Q: The target is a bacterial acyltransferase: MPPNPYNAHARITGEPVIGEGTWIGAFTVLDGGGGLLRIGDGCDIAAGAQIYTHSSMRRCVSGRAYGAVDREAVSIGNHVFVGPHVTIMPGVSVGDSAAILAGSVVTRDVAARSLVAGVPARPIGHLDIDGAEVRVVYHRAEQDPGTAV

The starting minibinder is: GGEEEEEEEEQLEEDEEEANESVEMFIELLNDAMKVENADILNILIRSTEVMLAFYEQMGYYIPKYDKAQKAIEAAKKKAEKLEAELAAEEQ

Co-folded model of the target and the binder:
């Protein structure tokens, strides 16, 4: 088996930097072979999550007329929850204590303490954290932002 | 041999425990979101929870709270449908 000091069923490529206490679930993909992948301390990378730091799309569809693989770093802060079957695309930064809910596809940066979900992922609330007390504050039903001054 | 089989069994137990903790968390997220009058958020959470459950089923994990999660999903669906109907009537 290739060296993997985490989950035996995780596919880890390259040399991602993974902080202390971070949990890596089964059937995950941690792509540290494209761009730099950094994951902080105390994160949960839940089963089936996939984090990419490269894309061969342009090389493929151009028939290698565009000959390079595109590479971009991914940075995940401390105490981040990456839910089951989440996909994180190259170039994304995720702030500390954010939560990304199951099945989301993250294509843009995620703010610290944000709760995000969907395809593409978007903020649906934020997390109020006071020691062991964690409270989810969901966004209210959308109001027309053009009516506020 | 025997050590590899024991490590695989321990890893499966840890993976199932993590999965079941996530299922419990999503039940709580759905129930909490029921208090917010926002159908869009409910529908997103419903979809996320359904994706998670389908993924765990595909993995073959034992999820004792599967039925409780399904009931939470159905309650959230009914709430979202009610909110959408109220919005449609208001737009008349």
């Amino acid at each position: 088996m290739p060296p993997n000091p985490y989950n035996a069923h995780a596919r880890i490529t390259g040399e991602p930097v993974i902080g202390e206490g971070t949990w890596i679930g089964a059937f995950t993909v941690l792509d540290g072979g494209g761009g730099l992948l950094r994951i902080g301390d105390g994160c949960d990378i839940a089963a089936g999550a996939q984090i990419y730091t490269h894309s061969s799309m342009r090389r493929c569809v151009s028939g290698r007329a565009y000959g390079a693989v595109d590479r971009e770093a991914v940075s995940i802060g401390n105490h981040v929850f990456v839910g089951p079957h989440v996909t994180i695309m190259p170039g994304v930064s995720v702030g500390d204590s954010a939560a990304i809910l199951a099945g989301s596809v993250v294509t843009r940066d995620v703010a610290a303490r944000s709760l995000v979900a969907g395809v593409p992922a978007r903020p649906i609330g934020h997390l109020d954290i006071d020691g062991a007390e964690v409270r989810v504050v969901y966004h209210r039903a959308e109001q027309d932002p053009g009516t506020a001054v | 041999g025997g050590e590899e089989e024991e490590e695989e069994e321990e890893q499966l137990e840890e993976d199932e425990e993590e999965a079941n903790e996530s299922v419990e968390m999503f039940i709580e997220l759905l129930n909490d979101a029921m208090k917010v009058e926002n159908a869009d958020i409910l529908n997103i959470l419903i979809r996320s929870t359904e994706v998670m459950l389908a993924f765990y089923e595909q993995m073959g994990y034992y999820i004792p709270k599967y039925d409780k999660a399904q009931k939470a999903i159905e309650a959230a669906k009914k709430k979202a449908e009610k909110l959408e109907a109220e919005l449609a009537a208001e737009e008349q």

A: All structures and binding outcomes here are predictions from computer models, not measurements.

Q: Does a design with D15S, E18L and L29F bind better or worse than the start?

A: Far worse, by prediction. The original helix 1 residues hydrogen-bond to the target's Asn7 and Tyr138 backbone and touch Trp23 and Leu101. The variant cannot be placed reliably, so contacts don't identify a culprit.

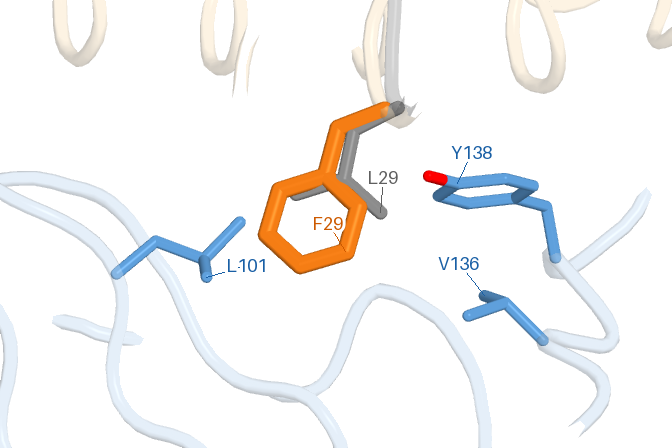
L29F, with the old side chain gray, the new one orange, and target Leu101, Val136 and Tyr138 blue. Here and below, any dashes link polar atoms that lie close in one sampled model; a bond that most other predictions lack is treated as absent in the text.

Q: Imagine F26H, F55W and M59L instead. How does affinity compare?

A: Predicted affinity is roughly unchanged. On helix 2, Trp55 adds a hydrogen bond to the target's Ala47 backbone, and Leu59 still meets target Phe27. On helix 1, His26 only grazes target Leu101 and Ala102, so gains and losses may cancel.

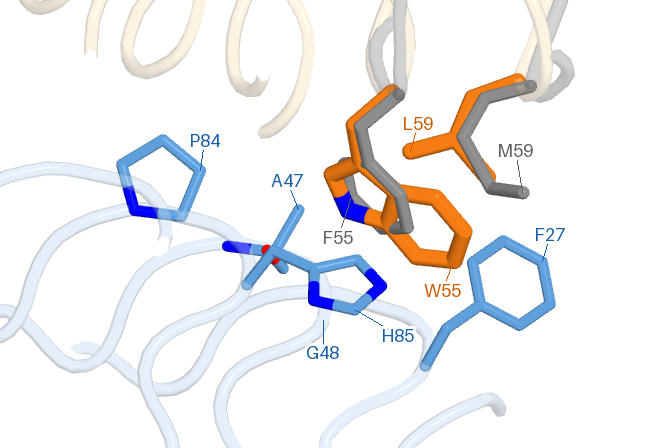
F55W and M59L beside target Phe27, Ala47 and His85.

Q: How would the binder fare with F26I, A33V and M52V?

A: Likely far worse, with no dependable binding position. Phe26 and Met52 both cover target Ala102, while Ala33 sits against target Tyr138. The beta-branched replacements may fit these surfaces, and the binder's helices, poorly.

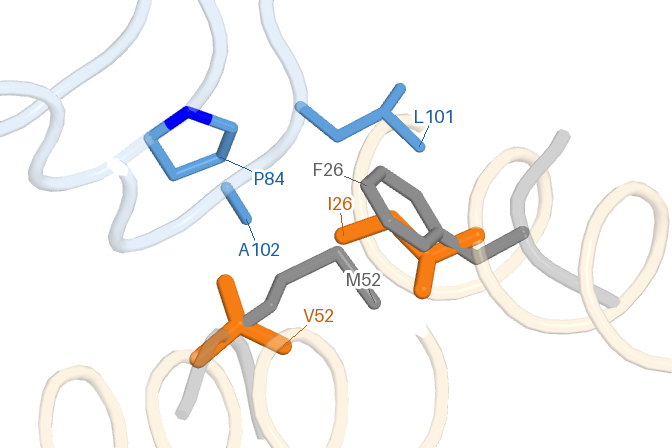
M52V and F26I beside target Pro84, Leu101 and Ala102.

Q: What do you anticipate from Q11W, E18D and F26L?

A: A predicted decline. Trp11 extends helix 1's contact from target Asn7 to Tyr6 and Ala8. However, the shorter Asp18 scarcely reaches target Trp23, and Leu26 gives up target Ala102, which may outweigh that gain.

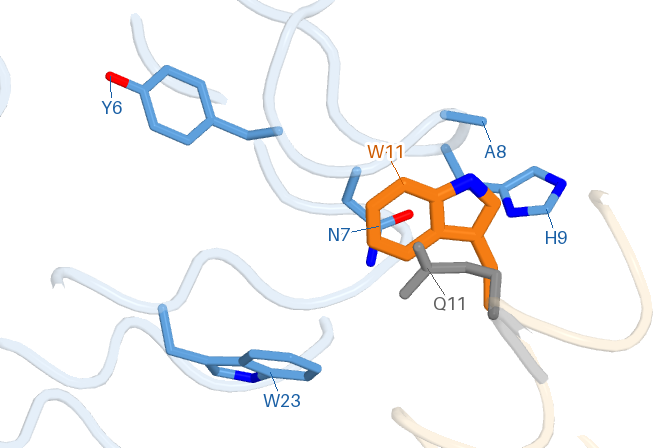
Q11W beside target Tyr6, Asn7 and Ala8.

Q: Does a design with D15F, E18M and L45F lose affinity?

A: Yes, a large loss is predicted. It removes Asp15's hydrogen bond to target Asn7 and enlarges Leu45, which rests against target Ile124 and Tyr138. Crowding is plausible, but the variant's placement is too uncertain to tell.

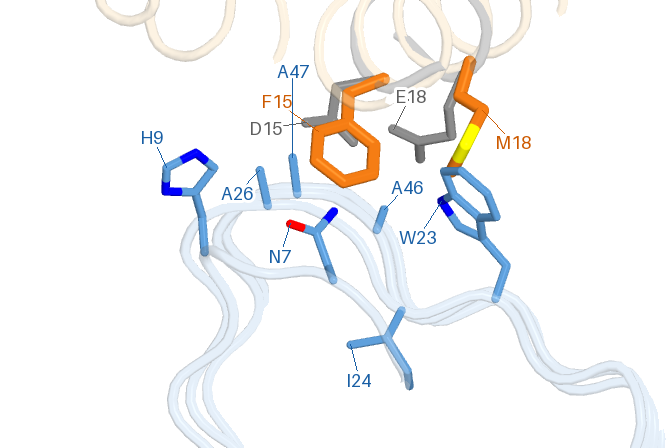
E18M and D15F, overlaid on the earlier design's pose, near target Asn7 and Trp23.

Q: Give me a call on E18H, I41V and Y56F: keep, cut or indifferent?

A: Keep; predicted binding improves, making this the running best. His18 retains target Trp23, reaches Ala46 and hydrogen-bonds to Asp44, an acid that glutamate would tend to repel. On helix 2, Val41 keeps only target Tyr138, and Phe56 still meets target Pro84. Histidine is a plausible contributor, though no mutation is isolated.

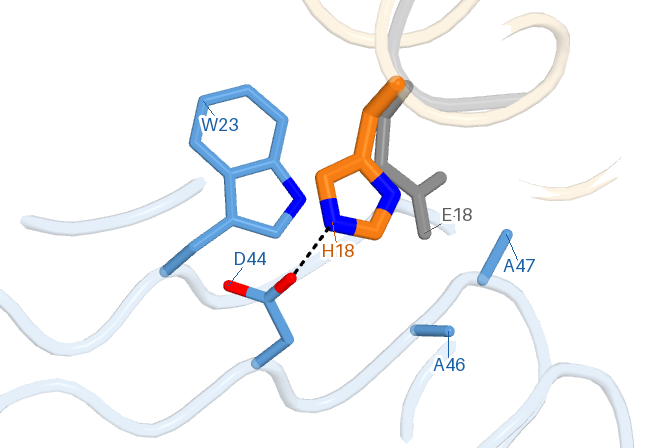
E18H beside target Trp23, Asp44 and Ala46.

Q: Is binding better or worse with E14D, H18Q and A33K?

A: Far worse than the running best, in the model. Asp14 settles against target Trp23, but Gln18 loses target Asp44 and Ala46. The long, charged Lys33 also abandons alanine's contact with target Tyr138.

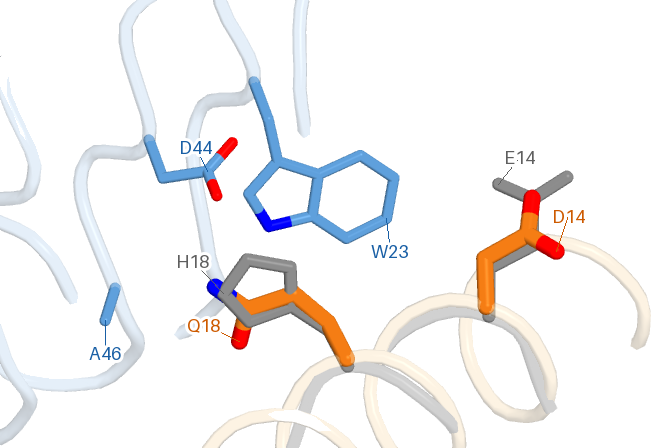
H18Q and E14D beside target Trp23, Asp44 and Ala46.

Q: Suppose only E14Q, F55I and F56Y change. How does affinity compare?

A: Expected affinity is much lower. Gln14 gains target Trp23, and Tyr56 keeps target Pro84. Ile55 touches target Pro84 and His85 but leaves Ala47 and Gly48, small residues whose backbone may suit a flat ring.

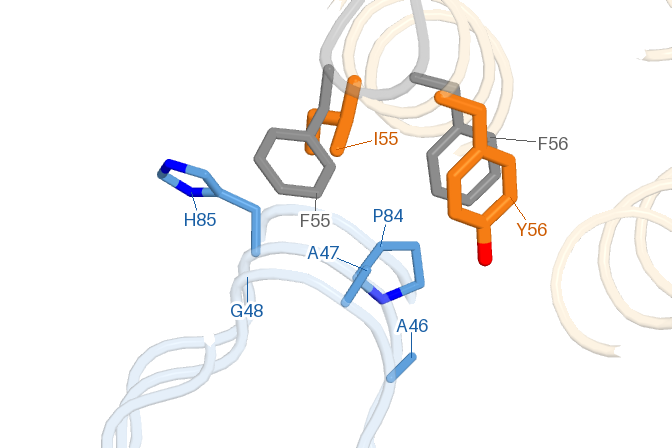
F55I and F56Y beside target Ala47, Gly48, Pro84 and His85.

Q: Were the binder to carry I44L, Y61W and K79M, how would it fare?

A: Likely better, and this becomes the running best. In a binder loop, Trp61's larger ring lies against target Phe27 and Ala47, where tyrosine made little contact. Binder Asp15 gains a hydrogen bond to the target's Ala26 backbone. Leu44, on helix 2, keeps only target Ala117, and Met79, on helix 3, makes no lasting contact.

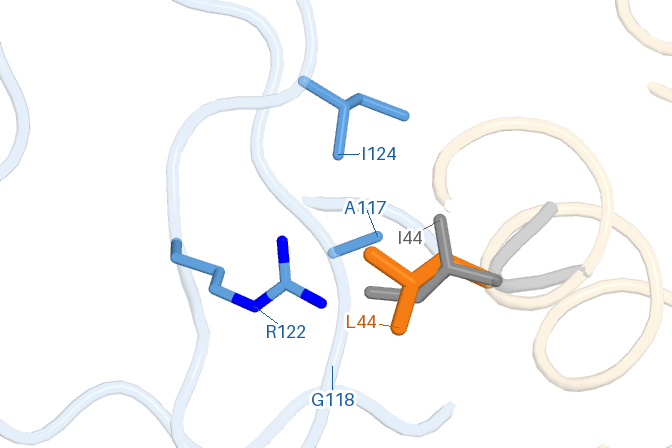
I44L beside target Ala117, Gly118 and Ile124.

Q: What would you expect from Q11I, D40L and F55I?

A: A steep predicted decline. Ile11 loses target His9, and Leu40, on helix 2, cannot form aspartate's salt bridge to target Arg122. Ile55 again forfeits target Ala47 and Gly48, strengthening the case for a ring there.

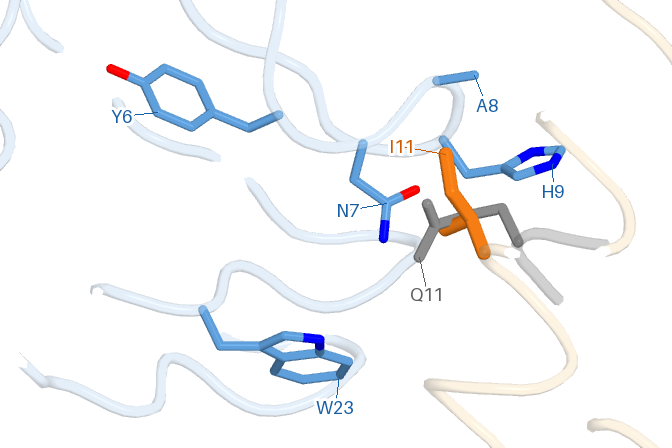
Q11I beside target Asn7 and His9.

Q: Do E14M, S22D and L45V cost affinity?

A: No, predicted affinity rises, giving a new running best. On helix 1, Asp22 meets target Phe81 more fully than serine, while Met14 remains marginal to target Trp23. The smaller Val45 keeps target Tyr138 but drops Ile124. These contacts don't clearly explain the gain.

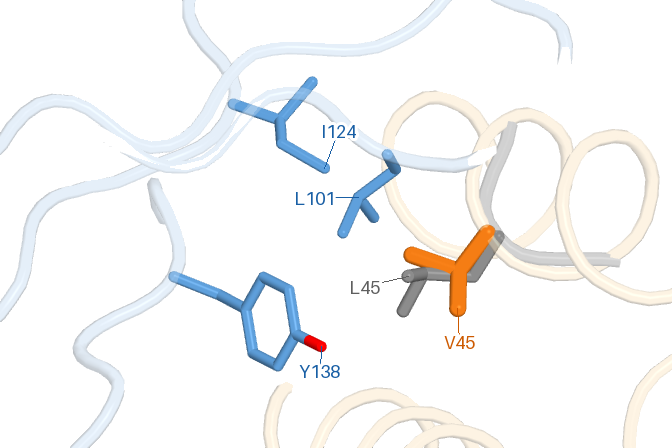
L45V beside target Leu101, Ile124 and Tyr138.

Q: Keep, cut or indifferent on L12I, V41L and L44Y?

A: Cut; modelled binding worsens. Leu41 and Tyr44 add contact around target Ile124, but Ile12 loses target His9 and Phe27, and binder Asp15 loses its bond to target Ala26. Helix 1's hold may matter more than the added bulk.

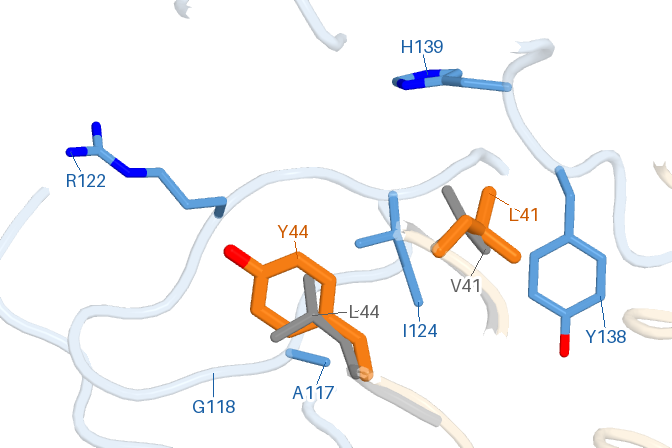
L44Y and V41L beside target Ala117, Ile124 and Tyr138.

Q: Does a design with L12I, V41I and W61R bind better or worse?

A: Worse, by prediction. Ile41 adds target His139, but Ile12 again disengages, suggesting that leucine's shape matters. The charged Arg61 also gives up tryptophan's nonpolar contacts with target Phe27 and Ala47.

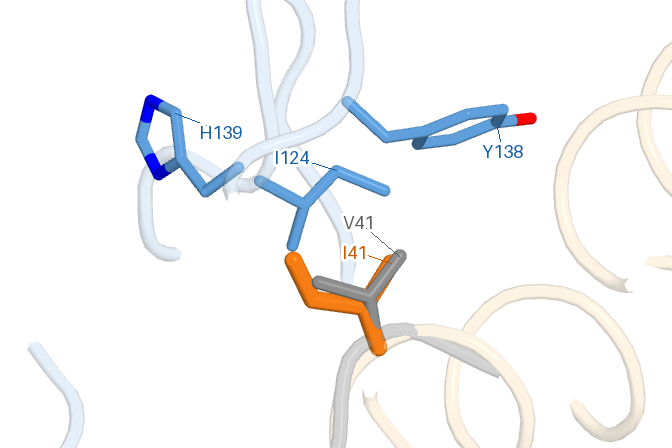
V41I beside target Ile124, Tyr138 and His139.

Q: Picture the running best with E7P, M14A and D40E. How does affinity compare?

A: Computed affinity is comparable, so the running best stands. Binder positions 7 and 14 make little or no contact either way. Glu40 loses the salt bridge to target Arg122, suggesting that it is dispensable.

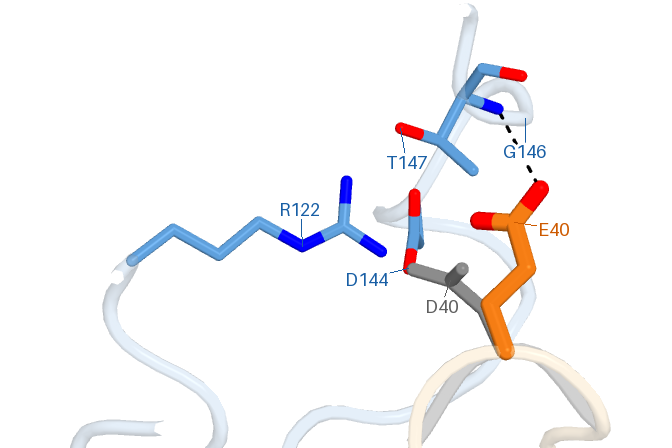
D40E beside target Arg122.

Q: How would D32N, D40A and L44F fare?

A: Likely on par, so nothing carries forward. Asn32, like aspartate, only brushes target Tyr138. Ala40 drops the salt bridge, while Phe44 spreads over target Ala117, Gly118, Ile124 and Val149, perhaps compensating.

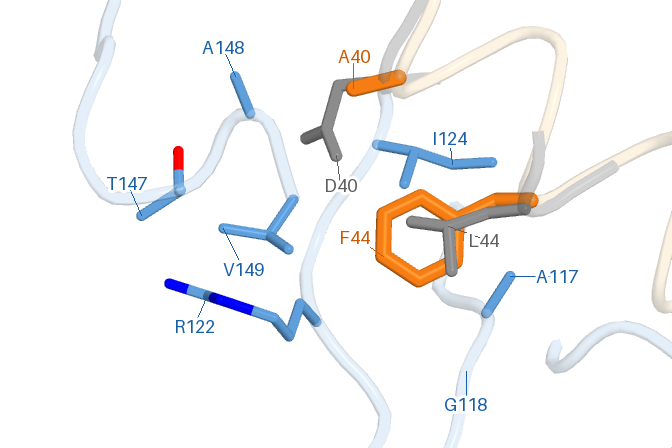
L44F and D40A beside target Ala117, Arg122, Ile124 and Val149.

Q: What do you anticipate from G2D, A19G and F26Y?

A: Essentially no predicted change, leaving the running best in place. Binder positions 2 and 19 stay off the target. Tyr26 trades target Phe81 for a hydrogen bond to the Ala102 backbone, while still covering Leu101 and Ala102.

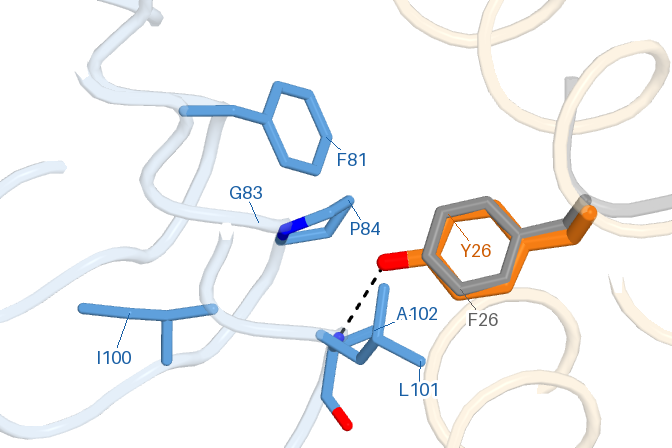
F26Y beside target Phe81, Leu101 and Ala102.

Q: Does a design with F26H, V36I and E37P lose affinity?

A: Yes, a loss is predicted. The smaller, more polar His26 loses target Phe81 and only skims Leu101 and Ala102. Ile36, ending helix 1, loses target Arg140, and Pro37 in the adjoining loop adds little.

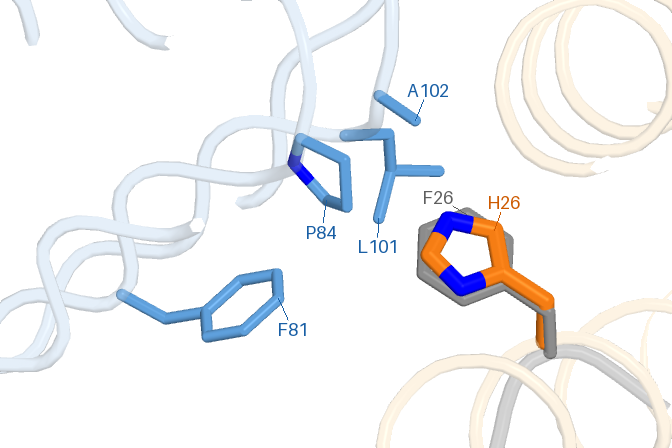
F26H beside target Phe81, Leu101 and Ala102.

Q: Which design is best overall?

A: The one carrying E14M, E18H, S22D, I41V, I44L, L45V, Y56F, Y61W and K79M, predicted to bind far better than the start: GGEEEEEEEEQLEMDEEHANEDVEMFIELLNDAMKVENADVLNLVIRSTEVMLAFFEQMGWYIPKYDKAQKAIEAAKKMAEKLEAELAAEEQ

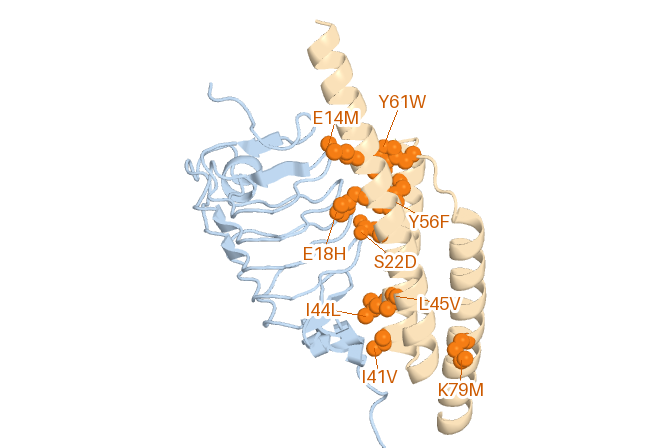
The final complex, with the target pale blue, the binder pale orange and side chains changed from the start as orange spheres.

Q: What does this target want from a binder?

A: On helix 1, the predictions favor Leu12 against target His9 and Phe27, Asp15 bonding to target Asn7 and Ala26, and His18 beside target Trp23 and Asp44. Further along, they favor phenylalanine or tyrosine at 26 over target Leu101 and Ala102.

Around target Tyr138, they favor the binder's compact, nonpolar Ala33, Val36, Val41 and Val45, with Leu29 and Asn38 hydrogen-bonding to the target backbone. Binder Met52 and Phe56 cover target Pro84, an aromatic ring at 55 suits target Ala47 and Gly48, and tryptophan at 61 reaches target Phe27. Binder positions 14, 40 and 44 appear more tolerant.

Designs fare worse with isoleucine at 12 or 55, aliphatic residues at 26, larger residues at 33, or Asp15 replaced. Because the mutations come in groups, each of these preferences remains an inference.